Antibody mutations against a CDGSH-type zinc finger protein

The target is a CDGSH-type zinc finger protein from Actinomycetes, or possibly one domain of it: MTDDSAPEANSQTKPTTIKTVDNGPLQIKGAAQLVDHDGNSYDTGKTIFLCRCGESRNKPFCDGSHAKVGFVAGQRAAAAEQAQDA

The starting antibody Fv, with heavy (HC) and light (LC) chains each numbered sequentially, is: VH: QVQLQESGPGLVKPSETLSLTCTVSGGSLEYDEWSWIRQPPGKGLEWIGYIYLEAIKNYNPSLKSRVTISVDTAKNQFSLNLNSVTAADTAVYYCARGGSIKTPSGRTFYIIDVWGQGTPVTVSS VL: DIVMTQSPLSLPVTPGEPASMSCRSSQSVVNRYGYNLLDWYLQKPGQSPQLLIYLASNRFSGVSDRFSGSGSGTNFTLKISRVEAEDVGVYYCMQNLDFPYTFGPGTKVDIK

Predicted complex (target, then binder):
């Protein structure tokens, strides 16, 4: 008996990822809509790079300013689980 | 250890596009600032621009209308295209890495710390 | 653009003697946290540049302790305590506080 009735597992949508780049931006890959306070959409590329350091001259987008201020953010998900939720 | 090697034609005709490739070995392109810098014969250094995270680009405003820096992650290479060249674009072209350096206080800065060998380019008819 | 100047442009030296050169910027290269975003490079004859000093005063890994950098704001100095033959070349300062990154015109150190 050939299993032609396999579930629709072959139909895949890649999850959108948000990566915390060490000492740098948030990197968003996948389908995402970036909106301002009023809900208006930004023009973005396929990958979105958002400022974490607060120093970008083109907020909310990363412009490389973190490299000039000595920004440090190297946390890992396991350490964040230890933080404040207990 | 990271090493950089430029490649491309040494002679380009005026009005054409200069295309150079930098091959990176001993490291990943993923997280550093990947720069192009040039040096006209007998003269000083001029920063052209960099690419970071394959997409974040900062170009020298004097060249911005003519410059594209791009990445090919499959080949571990990044490239320079300079359009509409003239004799003033004759130079040795260097690729370089802005690598992450931690200060004693624990701050992290990106500093140009590795340079390629340089490739001479002449713009002539 | 932040304009970088260097003096002297030519610095003849005798081996074993100290050498000193300066770099000035047209505006402060200090970021809001007090770091001077000023680096020094040496380009030996026929070679690509190499990093000597970063953030005005920090020696890069493997650089001889004969080299020292100092200064802040708009005025910077590179010193060589005892010049050796391999120190011949052109010394460039560079600011990376603001785009475009800019180099000084260089100080050429020659044995004489």
């Amino acid at each position: 008996m050939t299993d032609d009735s396999a579930p629709e597992a072959n139909s895949q949508t890649k999850p959108t990822t948000i990566k915390t780049v060490d000492n740098g931006p948030l990197q968003i890959k996948g389908a995402a809509q970036l909106v301002d306070h009023d809900g208006n959409s930004y023009d973005t590329g396929k990958t979105i790079f958002l400022c974490r350091c607060g120093e970008s001259r083109n907020k909310p987008f990363c412009d490389g300013s973190h490299a000039k201020v000595g920004f440090v953010a190297g946390q890992r998900a396991a350490a964040a689980e230890q933080a404040q939720d207990a | 250890q990271v090493q950089l090697q430029e490649s491309g034609p040494g002679l380009v005709k005026p009005s054409e596009t200069l295309s150079l490739t930098c091959t990176v070995s001993g490291g990943s392109l993923e997280y550093d600032e990947w720069s192009w810098i040039r040096q006209p014969p007998g003269k000083g250094l001029e920063w052209i621009g960099y690419i970071y995270l394959e997409a974040i680009k900062n170009y020298n405003p004097s060249l911005k209308s003519r410059v594209t820096i791009s990445v090919d992650t499959a080949k571990n290479q990044f490239s320079l295209n300079l359009n509409s060249v003239t004799a003033a674009d004759t130079a040795v072209y260097y690729c370089a890495r802005g690598g992450s350096i931690k200060t004693p206080s624990g701050r992290t800065f990106y500093i140009i710390d590795v340079w390629g060998q340089g490739t001479p380019v002449t713009v002539s008819s | 653009d932040i304009v970088m100047t260097q003096s002297p442009l030519s610095l003849p030296v005798t081996p074993g003697e100290p050498a000193s050169m300066s770099c000035r910027s047209s505006q402060s290269v200090v970021n809001r946290y007090g770091y001077n975003l000023l680096d020094w490079y040496l380009q030996k004859p026929g070679q690509s540049p190499q990093l000597l000093i970063y953030l005005a005063s920090n020696r890069f890994s493997g650089v001889s302790d004969r080299f020292s950098g100092s200064g802040s704001g708009t005025n910077f100095t590179l010193k060589i305590s005892r010049v050796e033959a391999e120190d011949v070349g052109v010394y460039y300062c560079m600011q990376n506080l603001d785009f475009p990154y800019t180099f000084g015109p260089g100080t050429k150190v020659d044995i004489k």

All structures and effects on binding here are computed predictions rather than measurements.

The first candidate is LC L97->F, in CDR-L3, where the leucine backbone hydrogen-bonds to K68 in the target's helix. The predicted interaction is preserved, and the starting design remains the current lead. F97 only grazes K68, so that hydrogen bond appears dispensable.

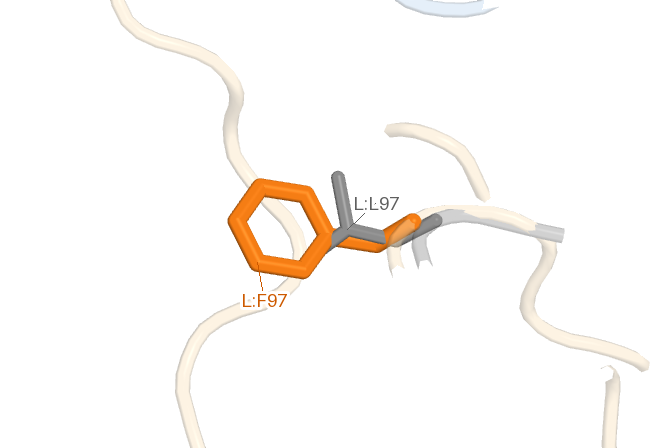
LC L97->F, with no target residue near enough to draw; close-ups show old side chains in gray, new ones in orange and target residues in blue. Dashes in these pictures mark polar contacts in a single prediction; only those that persist from model to model count as bonds in the text.

HC I56->F changes a CDR-H2 residue that rests on target F49, C62 and D63. Predicted engagement improves, and this becomes the current lead. F56 keeps the same partners, while HC N58 loses its hydrogen bond to the target D63 backbone. The broader ring probably covers this patch better, with F49 as an aromatic neighbor.

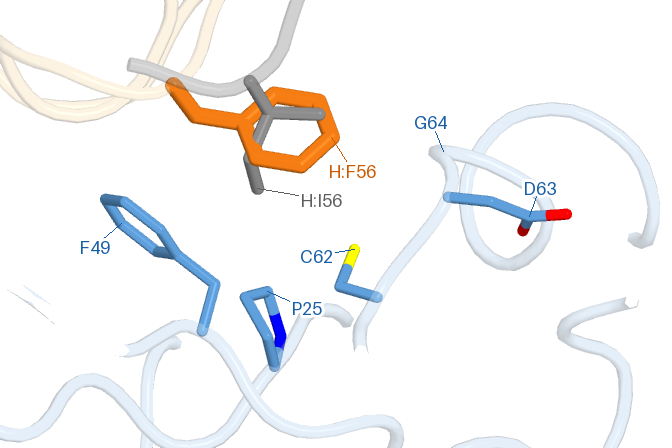
HC I56->F with target P25, F49, C62, D63 and G64.

Next is HC L53->K/HC Y110->F/LC D98->Y. In the current lead, L53 lies against target V21, P25 and F49, Y110 meets target A67, and D98 brushes target K68. Predicted binding falls sharply. The variant cannot be placed reliably on the target. A lysine charge on a hydrophobic patch is a plausible cause, but the three mutations are not separated here.

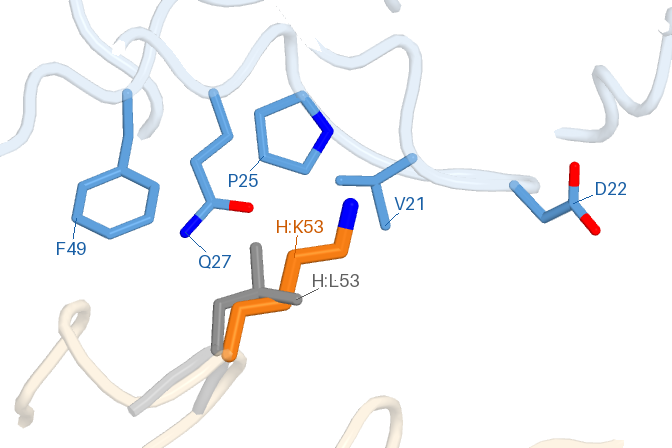
HC L53->K, overlaid on the earlier pose, with target V21, D22, P25, Q27 and F49.

HC Y52->I replaces a CDR-H2 tyrosine that sits against target P25 and H66 and hydrogen-bonds to the histidine. The variant is predicted to do far worse than the current lead. No dependable binding arrangement emerges. Isoleucine offers neither a flat ring nor a hydroxyl, which suggests that hydrophobicity alone is not enough here.

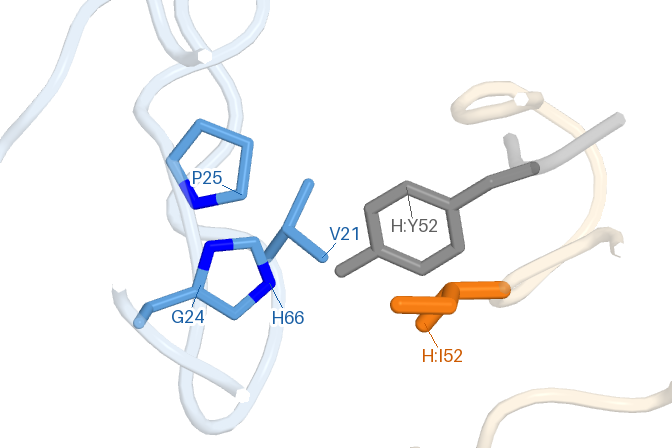
HC Y52->I with target V21, G24, P25 and H66.

HC T108->P alters a CDR-H3 residue whose contact is target N23. Modelled binding rises, and the proline is carried forward. P108 keeps N23 and also reaches target G70, F71 and V72. HC Y110 gains a backbone hydrogen bond with target A67, while HC R107 loses one to the target V69 backbone. Proline probably supplies a compact nonpolar surface and may also stiffen the loop in a useful shape.

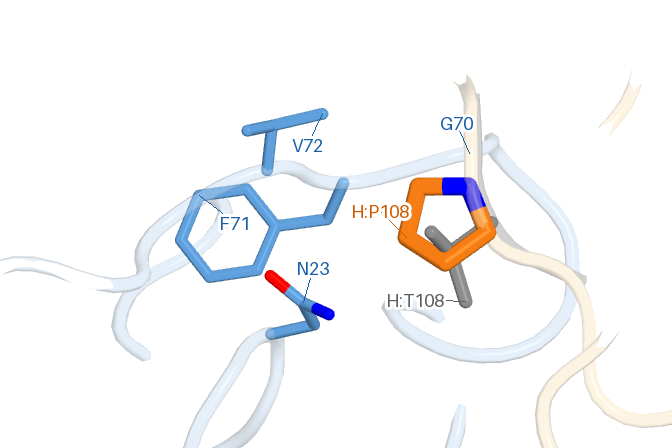
HC T108->P with target N23, G70, F71 and V72.

In HC Y31->Q/HC E54->P/LC F99->L, the tyrosine being replaced hydrogen-bonds to target K19 and touches V21, the glutamate pairs with target K29, and the phenylalanine lies against target K68. The predicted interaction is greatly weakened. None of the new residues holds a contact, HC L53 leaves target P25, and the HC Y110 backbone bond goes. Proline may distort CDR-H2, though any of the mutations could contribute.

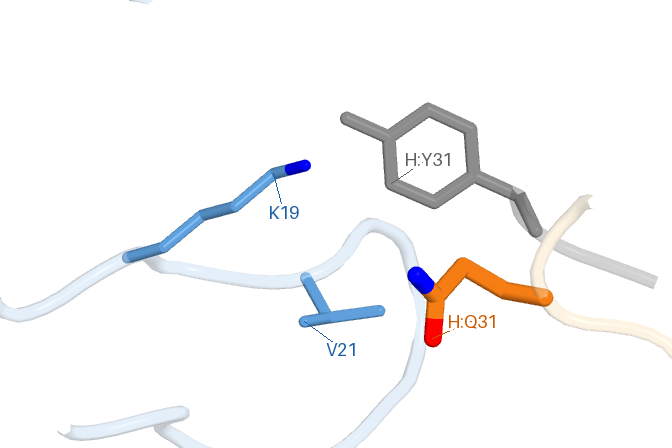
HC Y31->Q with target K19 and V21.

HC F109->N exchanges the CDR-H3 ring that covers target K68, V69 and G70. The outcome is a large loss in predicted engagement. The complex has no trustworthy pose, plausibly because a small polar amide cannot replace a broad nonpolar face.

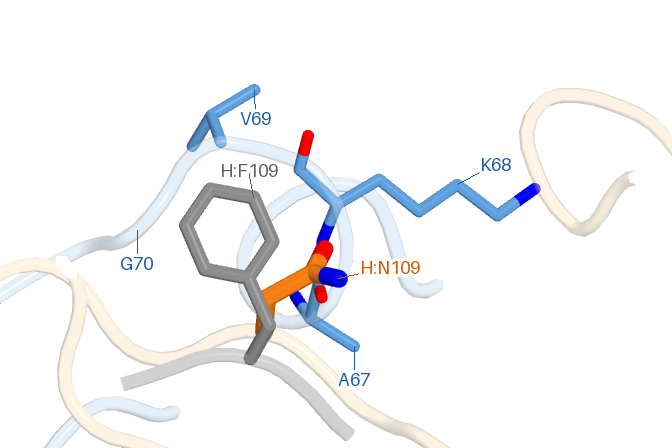
HC F109->N, overlaid on the earlier pose, with target A67, K68, V69 and G70.

HC Y50->L/HC E54->L/LC Y35->R involves a tyrosine that skims target G64, the glutamate paired with target K29, and an LC tyrosine with no consistent contact. Predicted binding decreases. None of the replacements settles against the target, and the HC Y110 backbone bond is lost. Removing the K29 salt bridge may matter, but its share cannot be isolated.

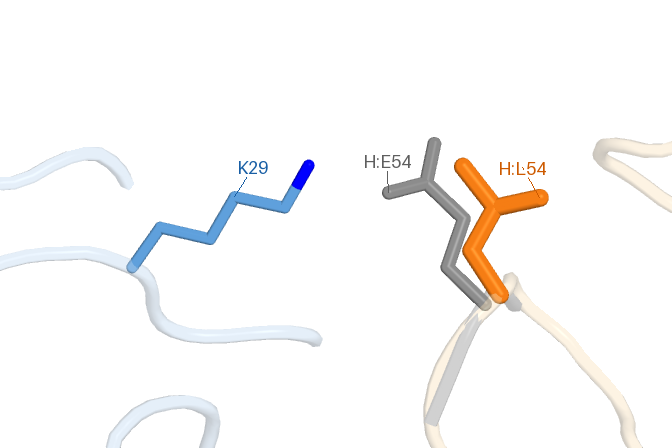
HC E54->L with target K29.

HC Y31->I/HC Y52->H/HC A55->S changes the residues that meet target K19 and V21, P25 and H66, and F49, respectively. The variant is predicted to fall well short of the current lead. I31 loses its hold, H52 just reaches target H66, and S55 only brushes target T47 and F49. HC E30 also loses its salt bridge to target K19. The result fits a need for tyrosine at HC 52, without singling out that position.

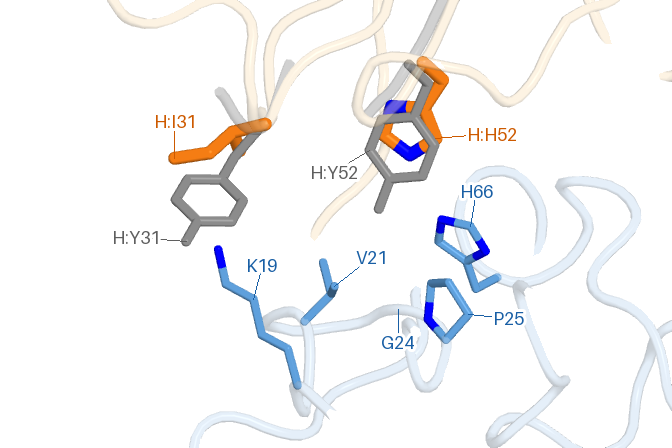
HC Y52->H and HC Y31->I with target K19, V21, G24, P25 and H66.

HC R107->P replaces a CDR-H3 arginine that lies on target G70 and hydrogen-bonds to its backbone. Modelled binding drops steeply. There is no reliable pose to inspect. Proline removes the long side chain and restricts the backbone directly before HC P108, so the loop may no longer adopt a shape that fits.

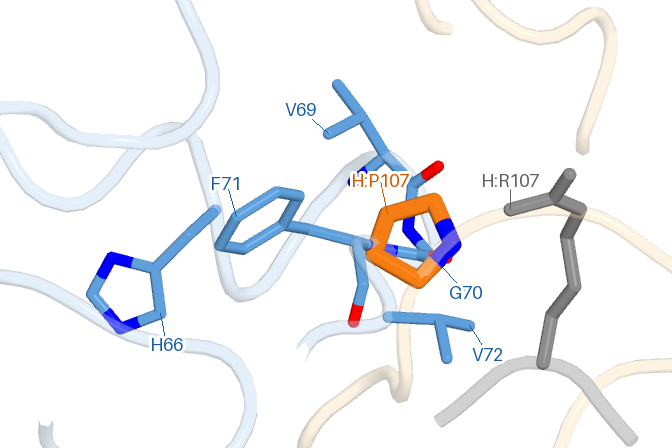
HC R107->P, overlaid on the earlier pose, with target H66, V69, G70, F71 and V72.

LC N96->Y/LC L97->F/LC Y101->H reworks CDR-L3 around target K68, which N96 grazes, L97 hydrogen-bonds through its backbone, and Y101 rests against. The predicted interaction is strengthened, and all three mutations join the current lead. The backbone bond to K68 now comes from Y96, H101 adds a hydrogen bond, and F97 makes only glancing contact. The HC Y110 backbone bond is lost. An uncharged histidine can accept a hydrogen bond from lysine, so better coordination of K68 is a reasonable explanation. L97->F was neutral alone, but the gain can only be assigned to the set.

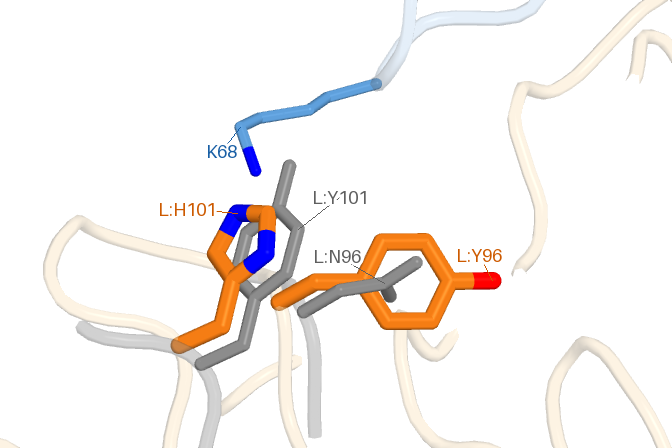
LC Y101->H and LC N96->Y with target K68.

LC D98->E lengthens an acid that, in the current lead, forms a salt bridge with target R57. Predicted engagement is essentially unchanged, and the aspartate stays. E98 finds no lasting partner, suggesting that this bridge contributes little.

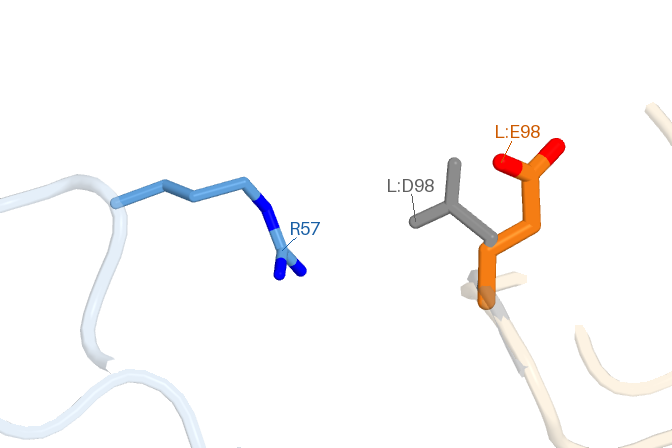
LC D98->E with target R57.

HC F109->V returns to the ring over target K68, V69 and G70. Predicted binding decreases. V109 makes only light contact with target A67, K68 and G70, and HC R107 comes away from target V72. Taken with the asparagine result, this suggests that the site needs a large surface as well as nonpolar character.

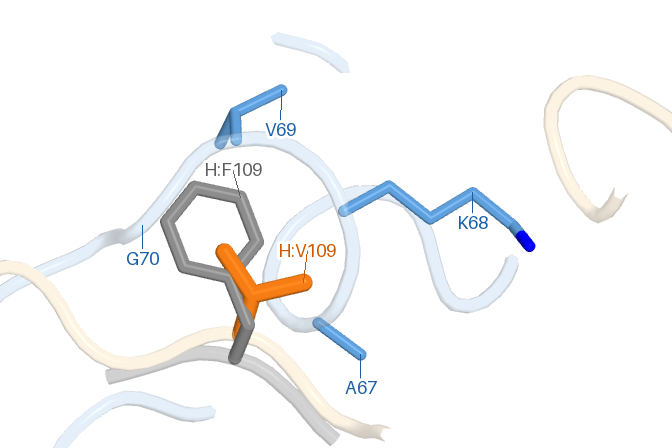
HC F109->V with target A67, K68, V69 and G70.

HC Y110->F removes the hydroxyl from the ring touching target A67. The variant is predicted to perform like the current lead and is not adopted. F110 keeps the contact, so the hydroxyl seems unnecessary. That points to HC L53->K or LC D98->Y in the earlier triple mutant, although the background has since changed.

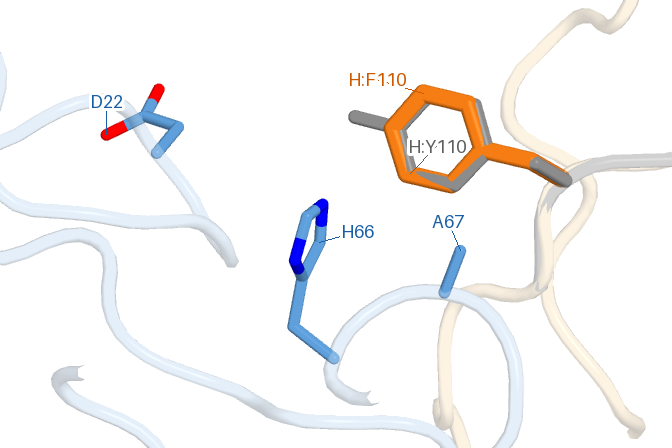
HC Y110->F with target D22, H66 and A67.

HC L53->W enlarges the residue seated on target V21, P25 and F49. Modelled binding drops. W53 retains only F49, and its neighbors rearrange. HC Y31 gains a hydrogen bond to target Q27, HC Y52 picks up F49, and the HC Y110 backbone bond returns. However, the HC E30 bridge to target K19, the Y52 hydrogen bond to target H66 and the HC F56 contact with F49 all disappear. The indole is probably too bulky for this spot.

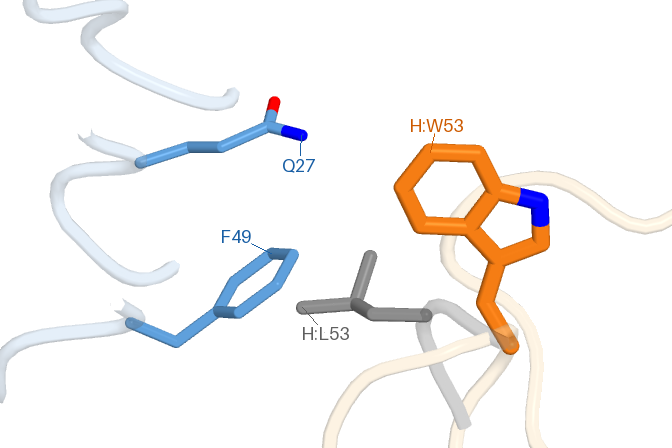
HC L53->W with target Q27 and F49, with the previous binder overlaid on the new pose.

LC F99->Q puts a polar residue in place of a ring lying against target K68. The predicted interaction is preserved, and the current lead stands. Q99 only brushes target D63 and K68, but LC Y96 now rests on K68 and the HC Y110 backbone bond reappears, which may compensate.

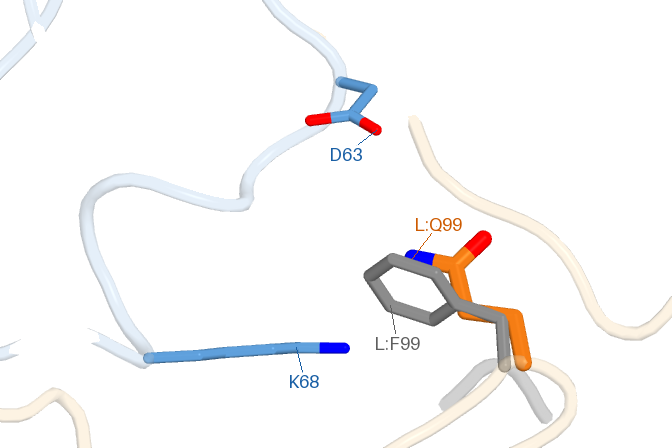
LC F99->Q with target D63 and K68.

HC R107->Y replaces the arginine that hydrogen-bonds to the target G70 backbone and now lies across both G70 and V72. Predicted engagement shows no real change, so arginine is retained. Y107 keeps the packing without that hydrogen bond, and the HC Y110 backbone bond forms again. The charge appears optional, and the earlier proline result more likely reflects lost packing or backbone restriction.

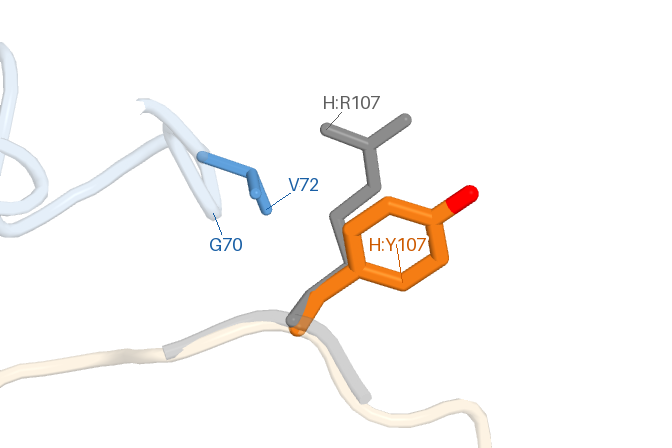
HC R107->Y with target G70 and V72.

LC R32->K swaps the CDR-L1 residue that forms a salt bridge with target E55. Predicted binding stays level, and the current lead is kept. K32 maintains the bridge, so either positive side chain seems to serve, even though LC Y33 no longer packs against E55 and HC R107 leaves target V72.

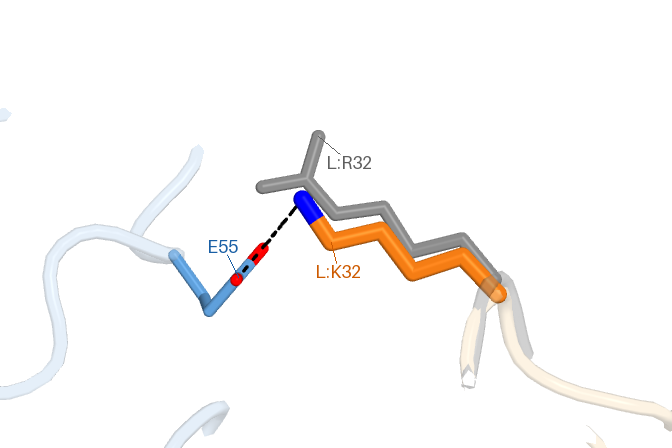
LC R32->K with target E55.

The best design overall carries HC I56->F/HC T108->P/LC N96->Y/LC L97->F/LC Y101->H. It is predicted to bind far better than the starting antibody, with moderate confidence in the modelled interface.

Its sequence is: VH: QVQLQESGPGLVKPSETLSLTCTVSGGSLEYDEWSWIRQPPGKGLEWIGYIYLEAFKNYNPSLKSRVTISVDTAKNQFSLNLNSVTAADTAVYYCARGGSIKTPSGRPFYIIDVWGQGTPVTVSS VL: DIVMTQSPLSLPVTPGEPASMSCRSSQSVVNRYGYNLLDWYLQKPGQSPQLLIYLASNRFSGVSDRFSGSGSGTNFTLKISRVEAEDVGVYYCMQYFDFPHTFGPGTKVDIK

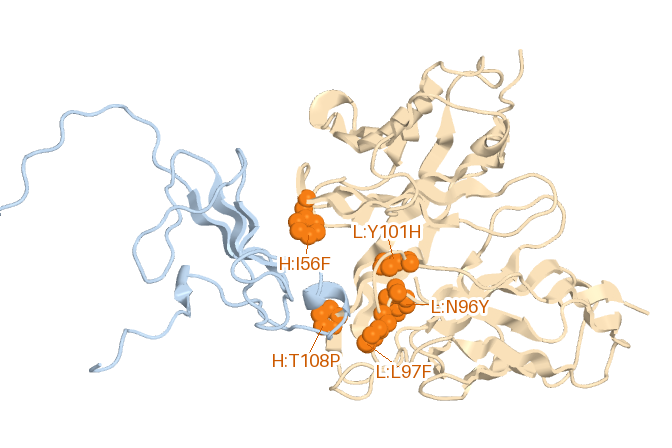
The whole final complex, with the target in pale blue, the binder in pale orange and the side chains that differ from the start as orange spheres.

The predictions favor well-fitted nonpolar packing on two target surfaces. Around target V21, P25, F49, C62 and H66, CDR-H2 does best with tyrosine at HC 52, a medium-sized hydrophobic residue such as leucine at HC 53, and phenylalanine at HC 56. Along target K68 to V72, CDR-H3 does best with proline at HC 108 and a broad ring at HC 109, while arginine or tyrosine serves at HC 107. Target K68 itself is favorably met by hydrogen-bonding partners from CDR-L3, supplied by the combination of LC Y96, F97 and H101.

HC Y31 and E54 seem worth keeping, though they were only changed alongside other residues. A positive residue at LC 32 suits target E55, and LC 98, LC 99 and HC 110 each tolerate some change. The predictions argue against isoleucine at HC 52, tryptophan and probably lysine at HC 53, proline at HC 107, and small side chains at HC 109.